The target was a NifU family protein from a Nitrososphaeria archaeon.

Target sequence: MNPISLRTGMRLEEAVEKAIEEYNKYRGAVAEAKLLSINGDEVLLEISGTLCHTCGFVDYLEDFVYEMERVTSDYVASLKNYEQVGDNKFTVKYEVKKVKF

Starting minibinder sequence: PREFIIAQYEFEQIYNSDPEFRRIIDRVPPGRKRWEEKERNGKYALVVEVSPRDHERLMRLWREFRRRLREARQ

All structures and outcomes described here were predicted by computation, and none has been tested experimentally.

## Variant 1: R70E

In the starting design, which served as the first lead, R70 in binder helix 3 formed a salt bridge with target D63 and rested against target Y66. Under R70E, the predicted affinity fell sharply. The variant could not be placed reliably on the target, probably because the mutation replaced an attraction to D63 with repulsion between carboxylates.

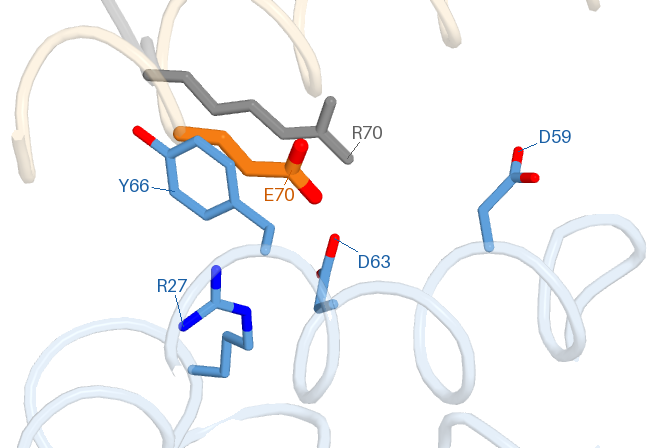
R70E is overlaid on the earlier pose, with the old side chain in gray, the new one in orange, and target R27, D59, D63 and Y66 in blue. These views use one predicted model apiece and draw its polar contacts as dashes; the description keeps to bonds found in a majority of the models.

## Variant 2: R63L and R70I

Two arginines of binder helix 3 became hydrophobic: R63, which paired with target D59, and R70, which contacted target D63 and Y66. Here the mutations greatly lowered predicted binding. No convincing complex emerged. Neither leucine nor isoleucine can form a salt bridge, which may explain the loss, although their separate effects were unknown.

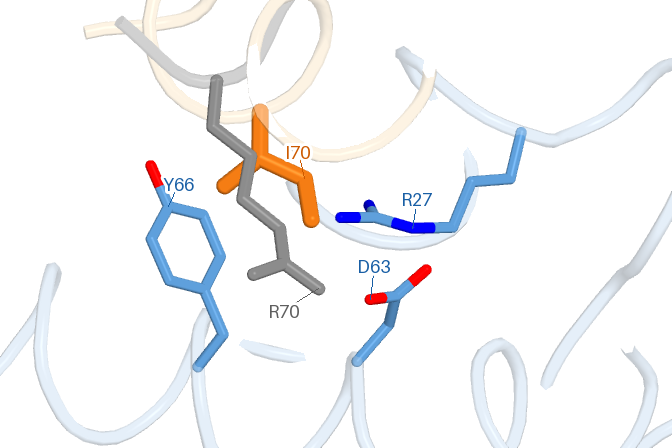
R70I is overlaid on the earlier pose beside target R27, D63 and Y66.

## Variant 3: R66L

R66, also in binder helix 3, lay against target D59, hydrogen-bonded to its backbone and formed a salt bridge with target D63. It also sat near the positive charge of target R27. After R66L, the modelled interface was plausibly less stable. The binding geometry became uncertain, suggesting that the polar contacts of the arginine outweighed any repulsion from R27.

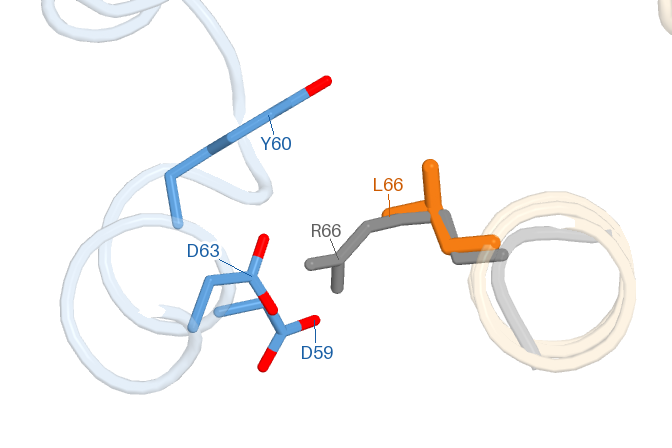
R66L is superimposed on the earlier pose with target D59, Y60 and D63.

## Variant 4: N41T

N41 lay in a binder loop and made no lasting contact with the target. In a word, the prediction for N41T was worse. The variant had no dependable placement, and the contacts did not explain why. The starting design remained the current lead.

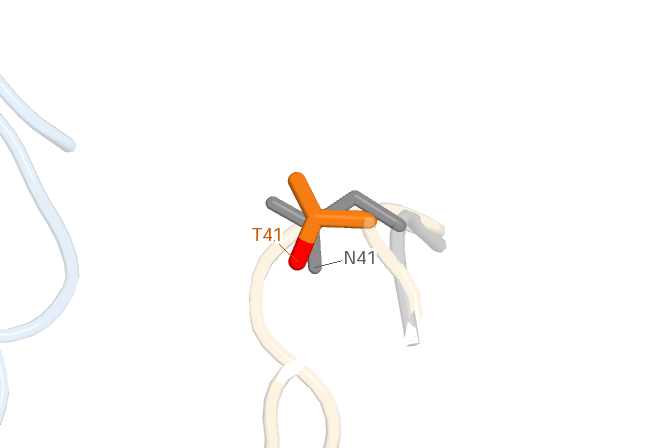
N41T is overlaid on the earlier pose, with no target residue near enough to draw.

## Variant 5: Y9E

Y9 in binder helix 1 only grazed A29 in a target loop. With Y9E, the binder was expected to bind much more strongly. The glutamate settled against A29, and elsewhere binder E39 gained a hydrogen bond to the backbone of target T50. Removing a bulky ring may have let the binder sit more snugly, though the added charge could also have contributed. This variant became the current lead.

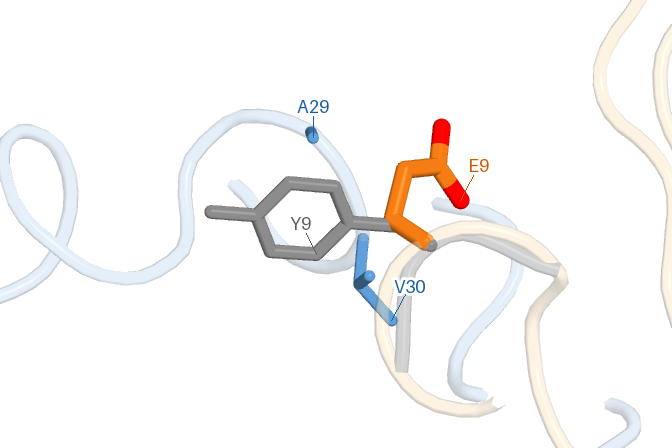
Y9E is shown with target A29 and V30.

## Variant 6: E10R and K38L

E10 in binder helix 1 packed against target Y60 and hydrogen-bonded to it, while K38 in binder strand 2 leaned on target H53. Under E10R and K38L, the computed affinity dropped steeply. No reliable complex was obtained, and this variant alone could not show which mutation was responsible.

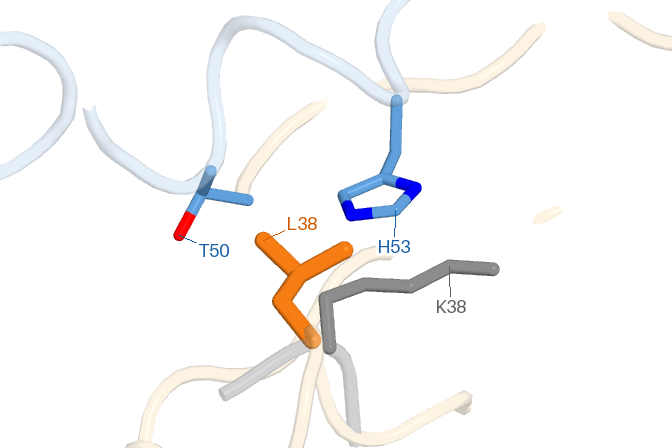
K38L is superimposed on the earlier pose beside target T50 and H53.

## Variant 7: E10R

This variant changed only binder E10, the partner of target Y60. Here E10R lowered predicted binding by a wide margin and left the position of the binder unresolved. Glutamate can accept a hydrogen bond from a tyrosine hydroxyl, whereas arginine is a longer, positively charged donor that probably could not reproduce that arrangement.

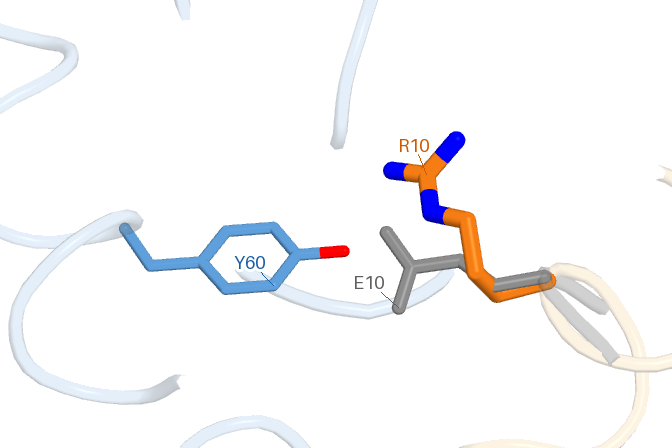
E10R is overlaid on the earlier pose next to target Y60.

## Variant 8: R66A

In the current lead, binder R66 still engaged target D63 and the backbone of target D59, close to target R27. After R66A, the modelled interface was plausibly far less stable. No clear binding mode remained. Since both leucine and the much smaller alanine had fared poorly, the likely cause was the loss of arginine's charge and hydrogen bonding.

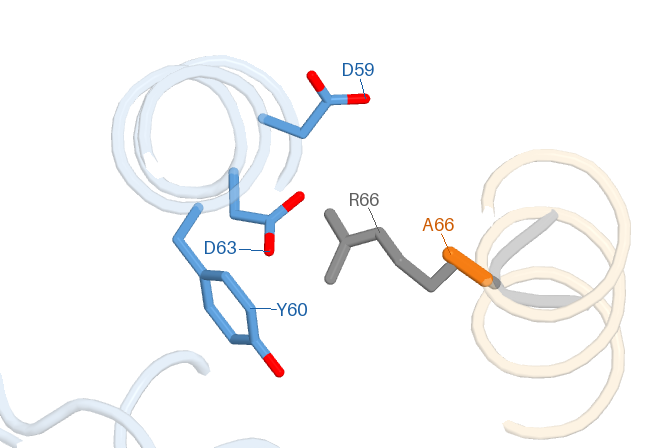
R66A is overlaid on the earlier pose with target D59, Y60 and D63.

## Variant 9: K38L

Binder K38, which rested on target H53, was now changed to leucine on its own. In short, the prediction for K38L was much worse. Yet the leucine packed against target T50 and H53, binder K43 gained contact with T50, and binder R70 gained a backbone hydrogen bond with target Y66. These added contacts did not account for the decline, and the mutation was not kept.

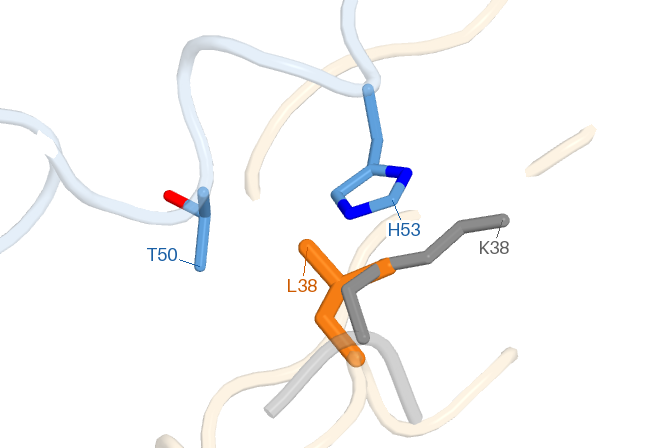
K38L is shown with target T50 and H53.

## Variant 10: F4I and E39L

F4 in binder strand 1 only brushed target C55. E39, in a binder loop, lay against target G49 and hydrogen-bonded to the backbone of target T50. With F4I and E39L, the binder was expected to bind much less strongly. Its placement was uncertain. A leucine side chain cannot hydrogen-bond to T50, which offered one explanation, but F4I could also have done harm.

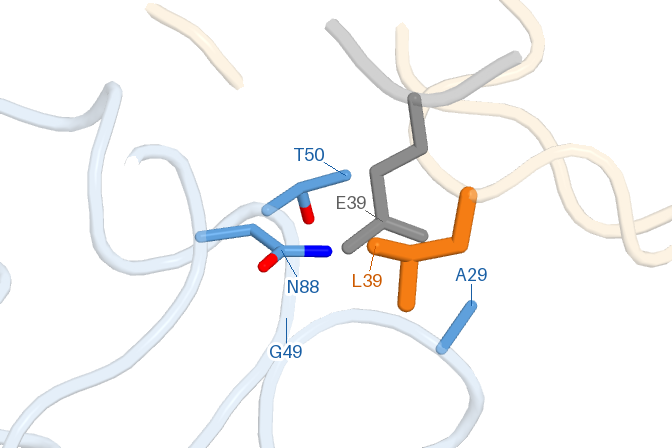
E39L is shown with target A29, G49, T50 and N88.

## Variant 11: K38L and A45F

Binder K38 contacted target H53, while A45 in binder strand 3 scarcely reached target T50. Under K38L and A45F, the predicted affinity rose. F45 now packed against H53, and L38 lay against target G49, T50 and N88. Binder E39 left G49 and T50 for a contact with the like-charged target D87, and binder K43 lost a hydrogen bond to the backbone of target A29.

Because K38L alone had scored poorly in the same lead, A45F made the difference in this pairing. Its aromatic ring probably gave H53 a better partner while the leucine covered the adjacent surface. A45F was not tried without the leucine. Both mutations joined Y9E in the current lead.

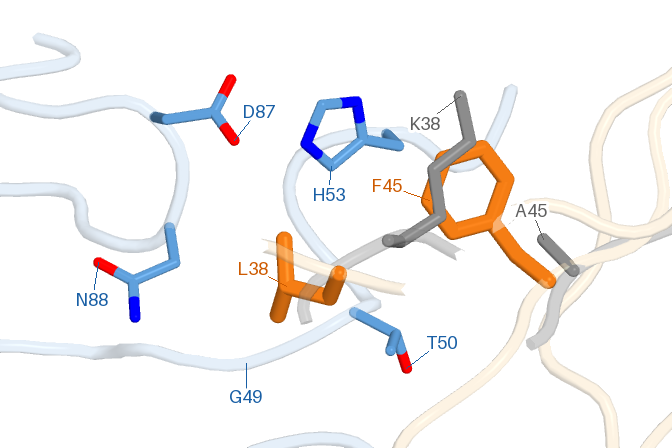
K38L and A45F are shown with target G49, T50, H53, D87 and N88.

## Variant 12: E10R and E71R

Binder E10 still hydrogen-bonded to target Y60, whereas E71 in binder helix 3 had no persistent target contact. Here E10R and E71R greatly reduced computed binding. No trustworthy complex resulted. The earlier result for E10R alone made it the likelier cause, leaving the effect of E71R unknown.

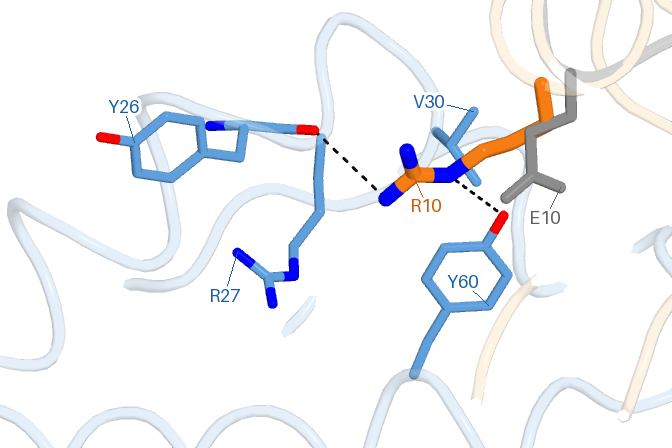
E10R is shown with target Y26, R27, V30 and Y60.

## Variant 13: K43G and W62Q

K43 in binder strand 3 touched target T50, and W62 in binder helix 3 spread across target G56, D59 and Y60. After K43G and W62Q, the predicted interface was plausibly much less stable. The binder had no well-defined position. Glutamine lacks the broad packing face of tryptophan, and glycine tends to destabilize strands, so either mutation could have been responsible.

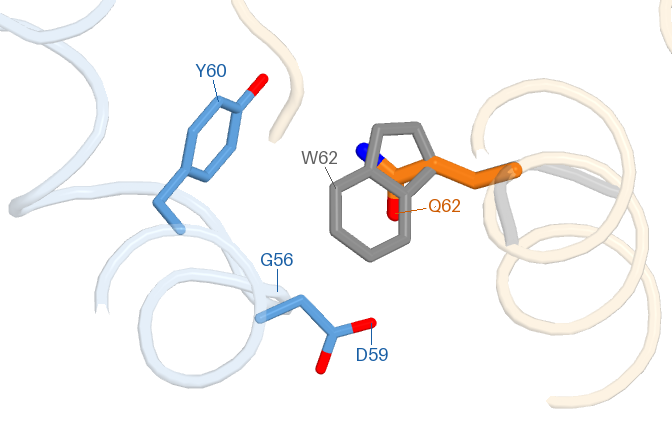
W62Q is overlaid on the earlier pose with target G56, D59 and Y60.

## Variant 14: E10R and W62Q

Binder E10 and W62 both contacted target Y60, with W62 also covering target G56 and D59. Put briefly, the prediction for E10R with W62Q was far worse. The complex could not be modelled with confidence, perhaps because both of these partners of Y60 had changed. As E10R had been harmful alone, the cost of W62Q remained unresolved.

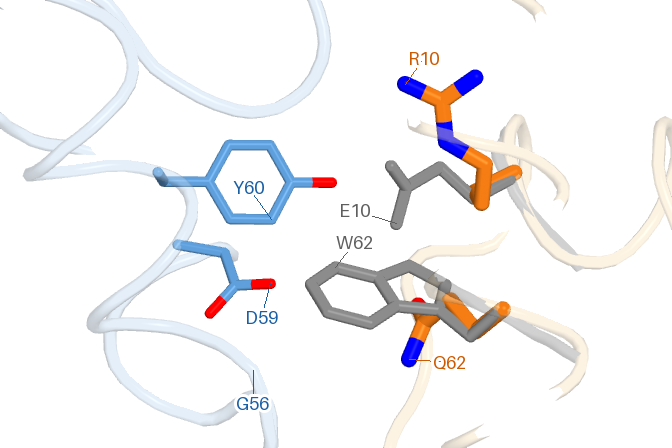
W62Q and E10R are superimposed on the earlier pose with target G56, D59 and Y60.

## Variant 15: E37K and R40S

Neither E37 in binder strand 2 nor R40 in the following loop touched the target consistently. With E37K and R40S, the binder was expected to bind more strongly. S40 hydrogen-bonded to target N88, K37 made no lasting contact, and binder E39 no longer pressed against target D87. The new hydrogen bond and reduced repulsion between carboxylates may both have helped, but neither mutation could be credited separately. Both were carried into the current lead.

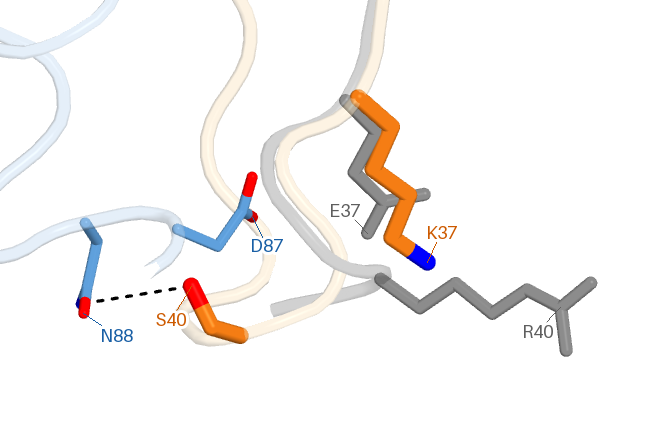
R40S and E37K are shown with target D87 and N88, with the old binder overlaid on the new pose.

## Variant 16: L38H

L38 in binder strand 2 nestled against target T50, H53 and N88. Under L38H, the predicted affinity fell sharply. The histidine kept those contacts and added hydrogen bonds to target H53 and D87, so the contacts alone did not explain the result. Removing a polar ring from water may have cost more than the new bonds repaid. The current lead kept its leucine.

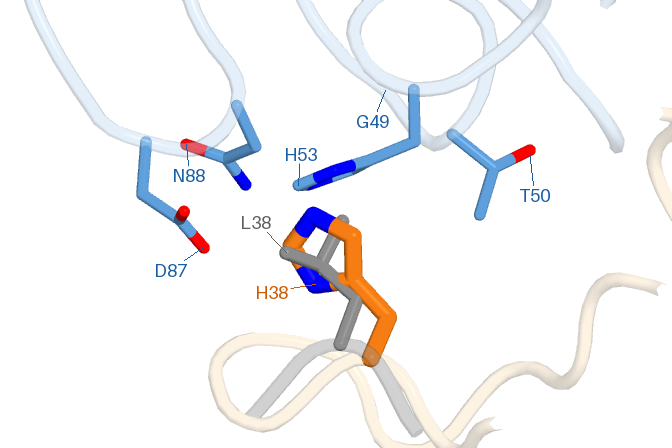
L38H is shown with target G49, T50, H53, D87 and N88.

## The final design

The best design was variant 15, which carried Y9E, E37K, K38L, R40S and A45F. It was predicted to bind far better than the starting design, and its interface was modelled with confidence.

Final sequence: PREFIIAQEEFEQIYNSDPEFRRIIDRVPPGRKRWEKLESNGKYFLVVEVSPRDHERLMRLWREFRRRLREARQ

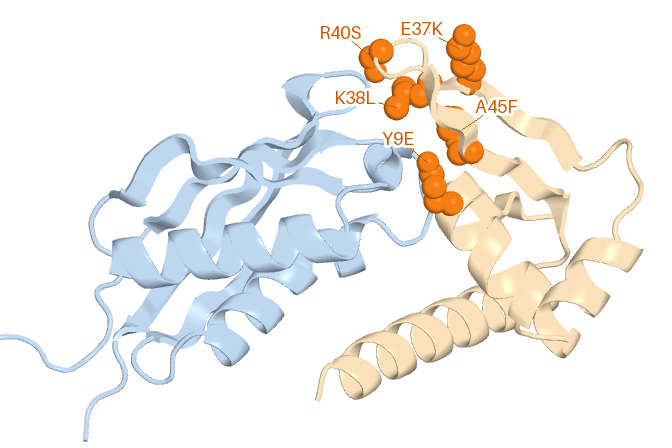
The final complex is shown with the target in pale blue, the binder in pale orange, and the side chains that differ from the start as orange spheres.

## What the predictions favored

Along the target helix bearing D59, D63 and Y66, the predictions favored arginines at binder positions 63, 66 and 70. R63 and R66 formed salt bridges with the aspartates, while R70 retained only its packing against Y66 in the final design. Target Y60 was best served by a hydrogen-bond acceptor, binder E10, and a broad aromatic side chain, binder W62. The evidence for R63 and W62 was weaker, since neither was changed alone.

Around target T50, H53 and N88, the favored arrangement combined binder L38 with aromatic F45 and small, polar S40, the last introduced together with K37. Beside target A29, glutamate was preferred to tyrosine at binder position 9. Other contacts went untested, including the backbone hydrogen bond from binder I5 to target C55 and the salt bridges from binder R73 to target E22 and E67.

The predictions disfavored reversing the charge at binder positions 10 or 70, placing leucine or alanine at 66, and placing threonine at 41. They also disfavored histidine at 38, or leucine there without F45, even though both added contacts with the target.